Nanobody variants against the flagellar brake protein YcgR

Target, YcgR from Thauera aminoaromatica: MAELSTPSPASPAPLDGGRGDELEKFTLRGARQILQLLQDLITHRGLITAHTGGGHSFMTAVLKVDEERGRVVLDPSPDPQANRRALAAPRLTCVTQLDGIRIQFPLVGLGEGQDKGRPALFAPLPAEMLRLQRREFYRLQVPLAHELSCLLKAEDLARKPVEVSARVIDIGAGGVAVVVPTGAAEFVIGGTLPACRLALPDGEPIELDLEVRNLNRQTQRNGTEQLRVGLRFAALPRAADTRIQRYIFKTERALNAKARGGL

Starting nanobody: DVQLVESGGGLVQAGGSLRLSCAASGFTFSSYAMYWGRQAPGKGREWVSGISTSAGSTAYASSVKGRFTISRDNAKNTLYLQMNNLKPEDTALYYCAREWSSMDAYIGEYMSHWGQGTQVTVSS

Co-folded model of the target and the binder:
């Protein structure tokens, strides 16, 4: 079970027994493949969540690959604390999505420096990259214009019921990720939030129970910090699942049409 | 200097009970959600239970729900796990952790600090 660790039903940590074997077919270890994938991230301007440990992360991007020196160059955070955590971490776990495929890779040996006179973070090229080409890991990045929200029924620090309207930042078949103001409510990994309401653009909100799977203090590209809460759908009724899948499919098609027709 | 020291493990017959304790020092205990994890022989680490800072919210892995109870005493800087109706499958090294950032295997676990653990062995 555990983790990240072996145990969890969908999956925990690579500390794990059998999950390492399952991931092997999604693991790229060839230098050319890794360079090409990093270059694709640069070309598509992919935002990367860099996890520094202790429930902290910051948003970054790959600025370039220095093939001659075998290094990747990352955009530093405008928040000095985020940069200090990154430099102190024994490794960064970088997570992003490219064309609907989840990309994950470790960086070790992160250092500080300059790139064309601007501050930058540097690390050796990763020895491997994970490219999880499976539907169940797909997460639609929700357009801001949709203003998708989820009303969370939680408790504050005084054990009083509180309702928090949280912006949905991504949605997939198994759950949503939301952002909330720090201190708005207490969350615990594994906790259940009953009778939450997910507001989709078409129709009435969906009432559903959510399970807290991830908690992450995330430093945004502008340096501000939000609490990112990863939530799994518990016992999702078929009708609700159909509405969610329809929303994802319709939105994905609309975004793809704009990308093809846009300048 | 953050320290977490687990105690209360031992050998117990199936159906029996144990109460684990985790003594915390070097940080403001009441400001952190706390967690129990376990690692069975030949397996990775497993999230077992969590409790919020105020103890107002608790959560349990499905394999232990109804049998285990997490609690905390913020005045004594101590975390507890009451384990009842123990099964051989519960045999593991049990450890407490300050903060647990993810149950997602693919991200890896991001515990910032954990103890060295206390062994629980359940004989059949």
């Amino acid at each position: 079970m555990a983790e990240l660790s072996t145990p969890s039903p969908a999956s925990p940590a690579p500390l794990d027994g059998g999950r390492g074997d399952e991931l092997e077919k999604f693991t790229l270890r060839g230098a050319r493949q890794i360079l090409q994938l990093l270059q694709d991230l640069i070309t598509h301007r992919g935002l990367i969540t860099a996890h520094t440990g202790g429930g902290h992360s910051f948003m970054t991007a790959v600025l370039k690959v220095d093939e001659e020196r075998g290094r990747v160059v990352l955009d530093p955070s405008p928040d000095p604390q985020a940069n200090r955590r990154a430099l102190a971490a024994p490794r960064l776990t970088c997570v992003t999505q490219l064309d609907g495929i989840r990309i994950q890779f470790p960086l070790v040996g992160l250092g500080e420096g300059q790139d064309k006179g601007r501050p930058a973070l540097f690390a050796p090229l990763p020895a491997e990259m994970l490219r999880l080409q499976r539907r169940e890991f797909y997460r639609l990045q929700v357009p801001l214009a949709h203003e998708l929200s989820c009303l969370l029924k939680a408790e504050d620090l005084a054990r009083k019921p509180v309702e928090v309207s949280a912006r949905v930042i991504d949605i997939g078949a198994g759950g949503v990720a939301v952002v909330v103001p720090t201190g708005a409510a207490e969350f615990v990994i594994g906790g259940t939030l009953p009778a939450c309401r997910l507001a989709l653009p078409d129709g009435e909100p969906i009432e559903l129970d959510l399970e807290v799977r991830n908690l992450n203090r995330q430093t945004q590209r502008n340096g501000t910090e939000q609490l990112r809460v990863g939530l799994r759908f518990a016992a999702l009724p078929r009708a609700a699942d159909t509405r969610i899948q329809r929303y994802i499919f319709k939105t994905e098609r609309a975004l793809n049409a704009k990308a093809r027709g846009g300048l | 200097d953050v320290q977490l020291v687990e105690s209360g493990g031992g050998l117990v017959q199936a159906g029996g009970s144990l109460r684990l304790s985790c003594a915390a020092s070097g940080f403001t205990f009441s400001s952190y959600a706390m967690y129990w994890g376990r690692q069975a022989p030949g397996k990775g680490r497993e999230w077992v239970s969590g409790i919020s800072t105020s103890a107002g919210s608790t959560a349990y892995a499905s394999s232990v729900k109804g049998r285990f109870t997490i609690s905390r005493d913020n005045a004594k800087n101590t975390l507890y796990l009451q384990m009842n109706n123990l099964k051989p499958e519960d045999t593991a090294l049990y450890y407490c952790a300050r903060e647990w950032s993810s149950m997602d295997a693919y991200i890896g676990e991001y515990m910032s600090h954990w103890g060295q653990g206390t062994q629980v062995t359940v004989s059949s």

Numbering is sequential along each chain, not by an antibody scheme. At the start, binder Tyr35 and Trp47 cover target Val188 to Gly190, while the CDR2 loop hydrogen bonds to target Glu186. CDR3 pairs with the target strand at Arg213 and sets Tyr106 against target Leu23, Leu132 and Phe137. Nothing here is measured; all structures and effects on binding are model predictions.

Step 1 changes alanine 55 to serine and aspartate 104 to tryptophan. Next to the working design, initially the starting nanobody, this variant is predicted to bind about equally well. Position 55 in CDR2 stays peripheral. In a different pose, position 104 in CDR3 trades a salt bridge with target Arg102 for packing on target Thr93, Gln104, Phe105, Pro106 and Leu130, perhaps an even exchange. Neither mutation is kept.

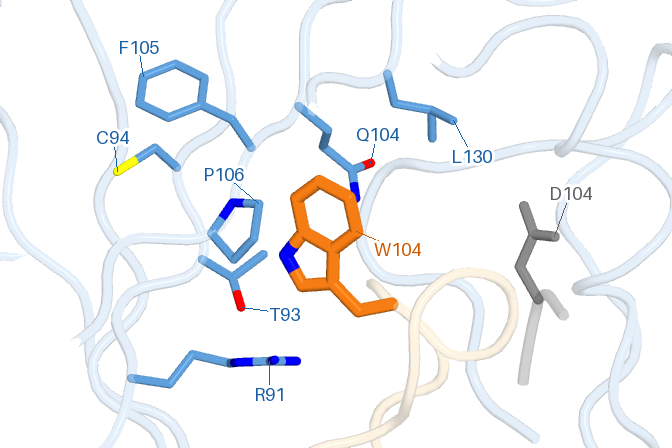
Aspartate 104 to tryptophan, with the old binder overlaid on the new pose, the old side chain gray, the new one orange and target residues including Thr93 and Phe105 blue. Only one of the repeated predictions is pictured each time, with dashes for its possible hydrogen bonds; some don't hold up in repeat predictions, and the text doesn't count them.

Step 2 swaps in alanine 55 to tyrosine and tyrosine 106 to tryptophan, which impairs modelled binding. Tyr55 rests on target Arg159, and Trp106 keeps the old tyrosine's partners while adding target Leu4. The pose shifts, however, and binder Thr53 loses its backbone hydrogen bond to target Glu186. The added bulk may unsettle other contacts, though neither mutation can be blamed alone. Both are dropped.

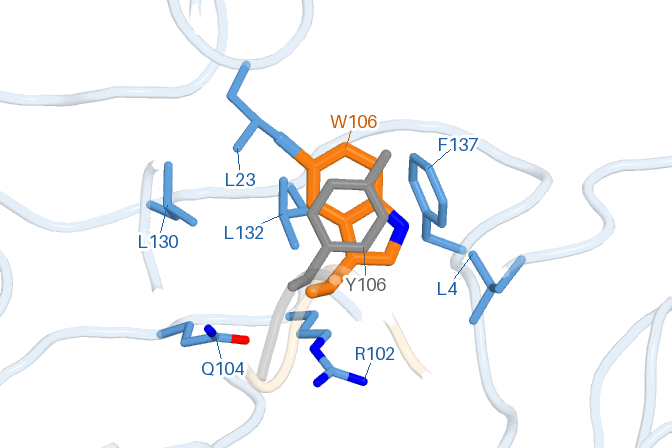
Tyrosine 106 to tryptophan, with target Leu4, Leu23, Leu132 and Phe137.

Step 3 takes serine 102 to methionine and methionine 103 to isoleucine, a pair predicted to be about indistinguishable from the working design. Met102 gives up a hydrogen bond to target Asn214 and inherits its neighbour's contacts with target Ile189 and Arg213, while Ile103 meets target Arg19. CDR3 seems to rebuild much the same grip one residue along. The working design stands.

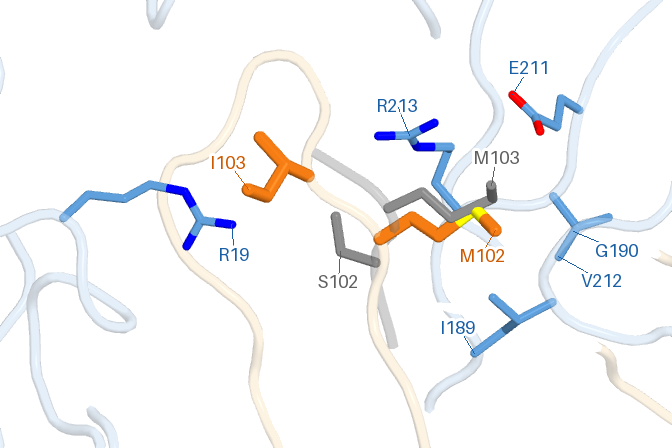
Serine 102 to methionine and methionine 103 to isoleucine near target Arg19, Ile189 and Arg213, with the old binder overlaid on the new pose.

Step 4 changes alanine 55 to glycine and methionine 103 to phenylalanine. Computed recognition of the target improves. Phe103 retains the backbone pairing with target Arg213 and lies against that residue and Asn214, while Gly55 only grazes the target. In the shifted pose, CDR1 reaches target His56 and Arg217. A flat ring may suit this strand, and glycine may ease the CDR2 turn, but their effects cannot be separated. Both carry forward.

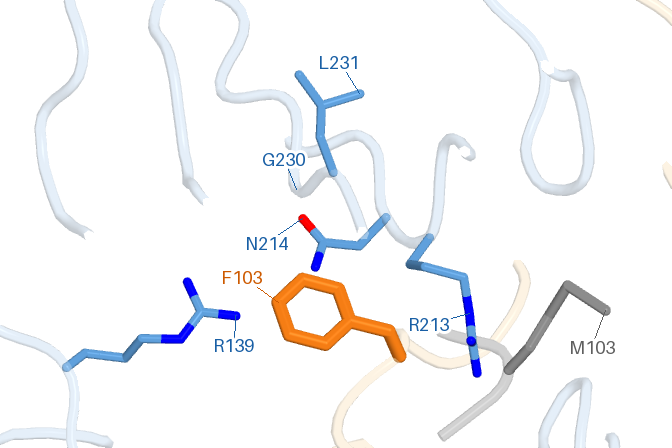
Methionine 103 to phenylalanine near target Arg213 and Asn214, with the old binder overlaid on the new pose.

Step 5, isoleucine 51 to valine, is expected to leave the complex about as stable. Either side chain at this CDR2 position only brushes target Val188, which may be why the trim matters little despite a shift in pose. Isoleucine stays.

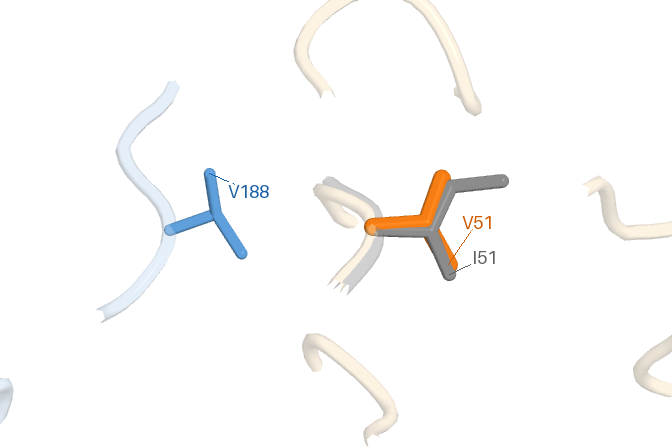
Isoleucine 51 to valine, with target Val188.

Step 6 changes threonine 53 to methionine, and the predicted association is stronger than in the working design. Threonine offers a side-chain hydrogen bond to target Glu186. Methionine bonds to that glutamate through its backbone and packs against both it and target Leu157. The longer, nonpolar side chain plausibly gives CDR2 a hydrophobic contact without costing it the polar anchor. Met53 is kept.

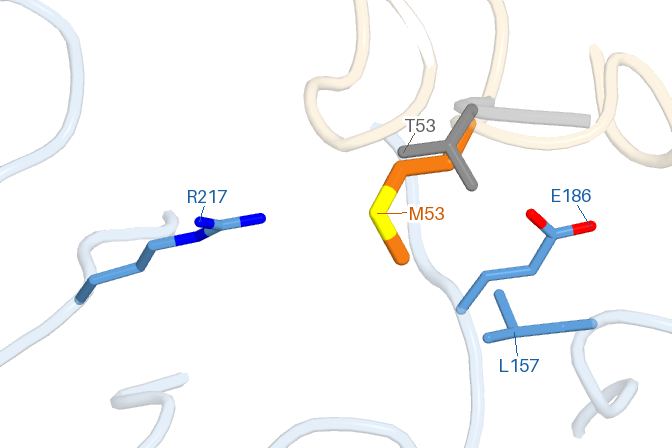
Threonine 53 to methionine, with target Leu157 and Glu186.

Step 7 changes serine 101 to glutamine in CDR3. Next to the working design, it is predicted to bind worse. Serine has no lasting target contact here, whereas glutamine touches target Asn214 and hydrogen bonds to the target Leu215 backbone. As the pose shifts, binder Met53 leaves target Leu157 and binder Phe103 stops packing on target Arg213, losses that may outweigh the gain. Serine stays.

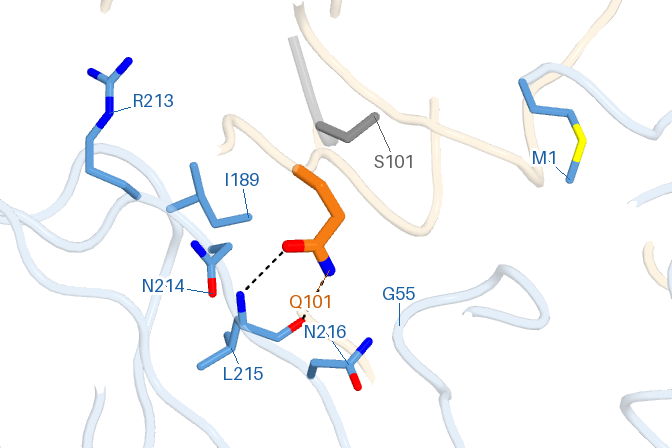
Serine 101 to glutamine, with target Asn214 and Leu215.

Step 8 swaps in serine 101 to alanine, which does not appreciably alter modelled binding. Neither residue holds on to the target, so the hydroxyl appears dispensable, although contacts rearrange elsewhere. The mutation is not kept.

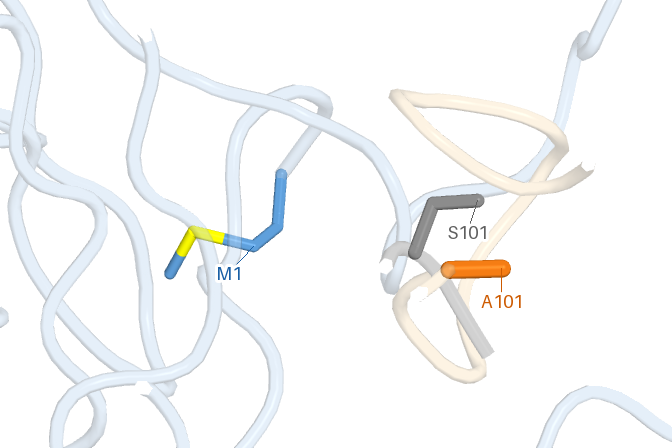
Serine 101 to alanine, with target Met1.

Step 9, serine 101 to arginine, is predicted to bind more loosely than the working design. Arginine merely skims target Pro14, and binder Met53 loses its packing on target Leu157 and its backbone bond to target Glu186. As with glutamine, a long side chain may disturb the pose for little return. It is dropped.

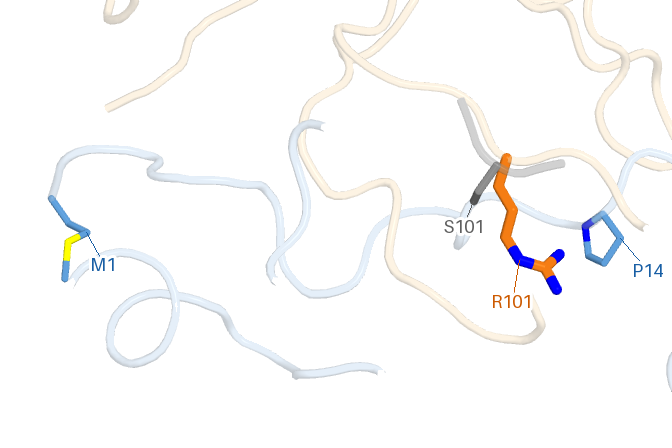
Serine 101 to arginine, with target Met1 and Pro14.

Step 10 changes serine 101 to proline, and computed recognition improves over the working design. Proline gains a contact with target Leu15. Nearby, binder Asp104 forms a salt bridge with target Arg213 and binder Ser102 settles against target Asn214, although binder Tyr32 loses contacts. Proline is compact and restricts the backbone, so it may shape CDR3 in a way that alanine and the long residues cannot. Pro101 carries forward.

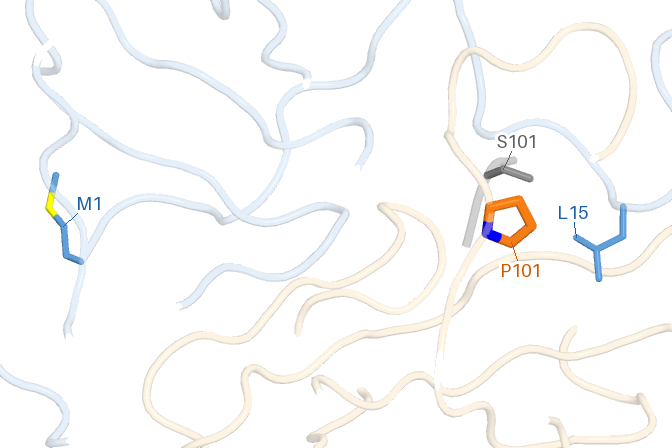
Serine 101 to proline, with target Met1 and Leu15.

Step 11 pairs serine 54 to isoleucine with glycine 56 to tryptophan, and is expected to leave affinity roughly unchanged. Ser54's side-chain hydrogen bond to target Glu186 goes, and both new residues pack on target Leu157 and Glu186. Binder Met53 meanwhile loses its hold on that leucine, suggesting that CDR2 only redistributes its contacts. Neither is kept.

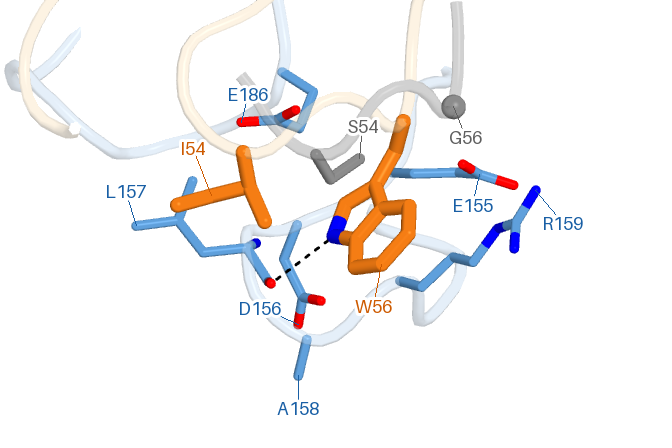
Serine 54 to isoleucine and glycine 56 to tryptophan, with target Leu157, Arg159 and Glu186.

Step 12 changes aspartate 104 to tryptophan, this time alone. The modelled association is probably weaker than in the working design. Tryptophan touches target Met1 to Glu3 and Arg213, but the salt bridge is gone, as is binder Phe103's backbone pairing with that arginine. In step 1 the aspartate has a different partner and the tryptophan finds a different patch, so the cost may depend on context. Aspartate stays.

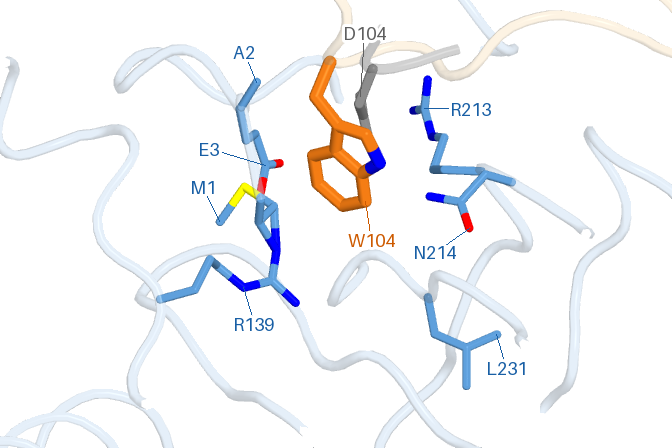
Aspartate 104 to tryptophan, with target Met1, Ala2, Glu3 and Arg213.

Step 13 changes serine 112 to glutamine, late in CDR3. Next to the working design, it is predicted to bind about equally well. Glutamine lies on target Gly53 and Gly54, which serine hardly reaches, and hydrogen bonds to the target Thr52 backbone. Binder Tyr106 loses target Leu23 and Leu132, possibly cancelling the gain. Serine stays.

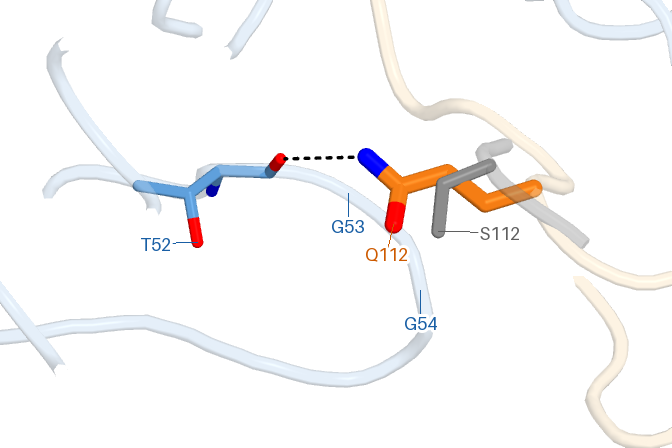
Serine 112 to glutamine, with target Thr52, Gly53 and Gly54.

Step 14 swaps in glycine 55 to glutamate and isoleucine 107 to methionine, which impairs predicted binding. Glu55 gains a salt bridge with target Arg159, and Met107 keeps most of isoleucine's packing, so local contacts do not explain the result. Binder Tyr106 slipping off target Leu132 and Phe137 may contribute. Both mutations are dropped.

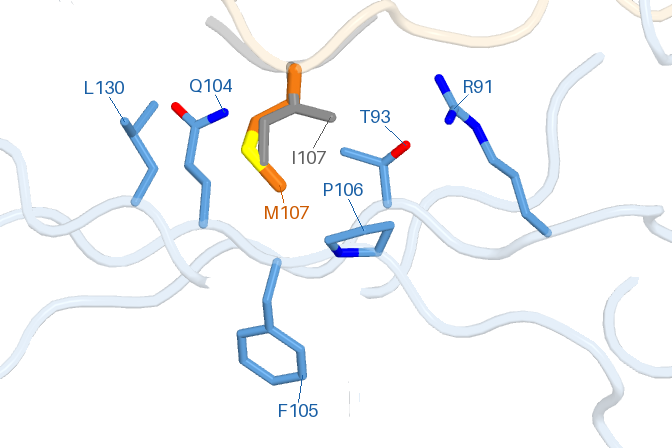
Isoleucine 107 to methionine, with target Gln104, Phe105, Pro106 and Leu130.

The best design combines threonine 53 to methionine, alanine 55 to glycine, serine 101 to proline and methionine 103 to phenylalanine. It is predicted to bind far better than the start, with a confidently modelled interface.

Final sequence: DVQLVESGGGLVQAGGSLRLSCAASGFTFSSYAMYWGRQAPGKGREWVSGISMSGGSTAYASSVKGRFTISRDNAKNTLYLQMNNLKPEDTALYYCAREWPSFDAYIGEYMSHWGQGTQVTVSS

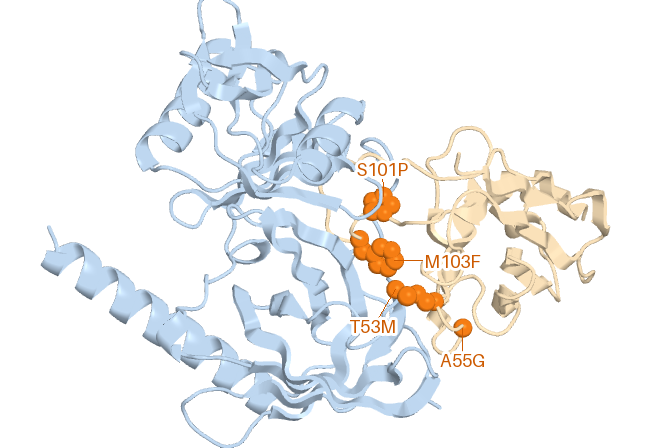
The final complex, with the target pale blue, the binder pale orange and side chains that differ from the start as orange spheres.

Against this target, the predictions favor a binder with aromatic Tyr35 and Trp47 over target Val188 to Gly190. In CDR2, they favor serines 52 and 54 bonding to target Glu186 and a long nonpolar residue at 53 reaching target Leu157. In CDR3, they favor proline at 101, phenylalanine at 103 (tested only alongside Gly55) and probably an acidic residue at 104 facing target Arg213. Binder Tyr106 supplies a ring for target Leu23, Leu132 and Phe137, and binder Ile107 a hydrophobic side chain for target Phe105, Pro106 and Leu130.

The predictions disfavor long polar residues at binder position 101, Tyr55 combined with Trp106, and Glu55 combined with Met107. A new contact is best judged together with whatever the rest of the interface gives up for it.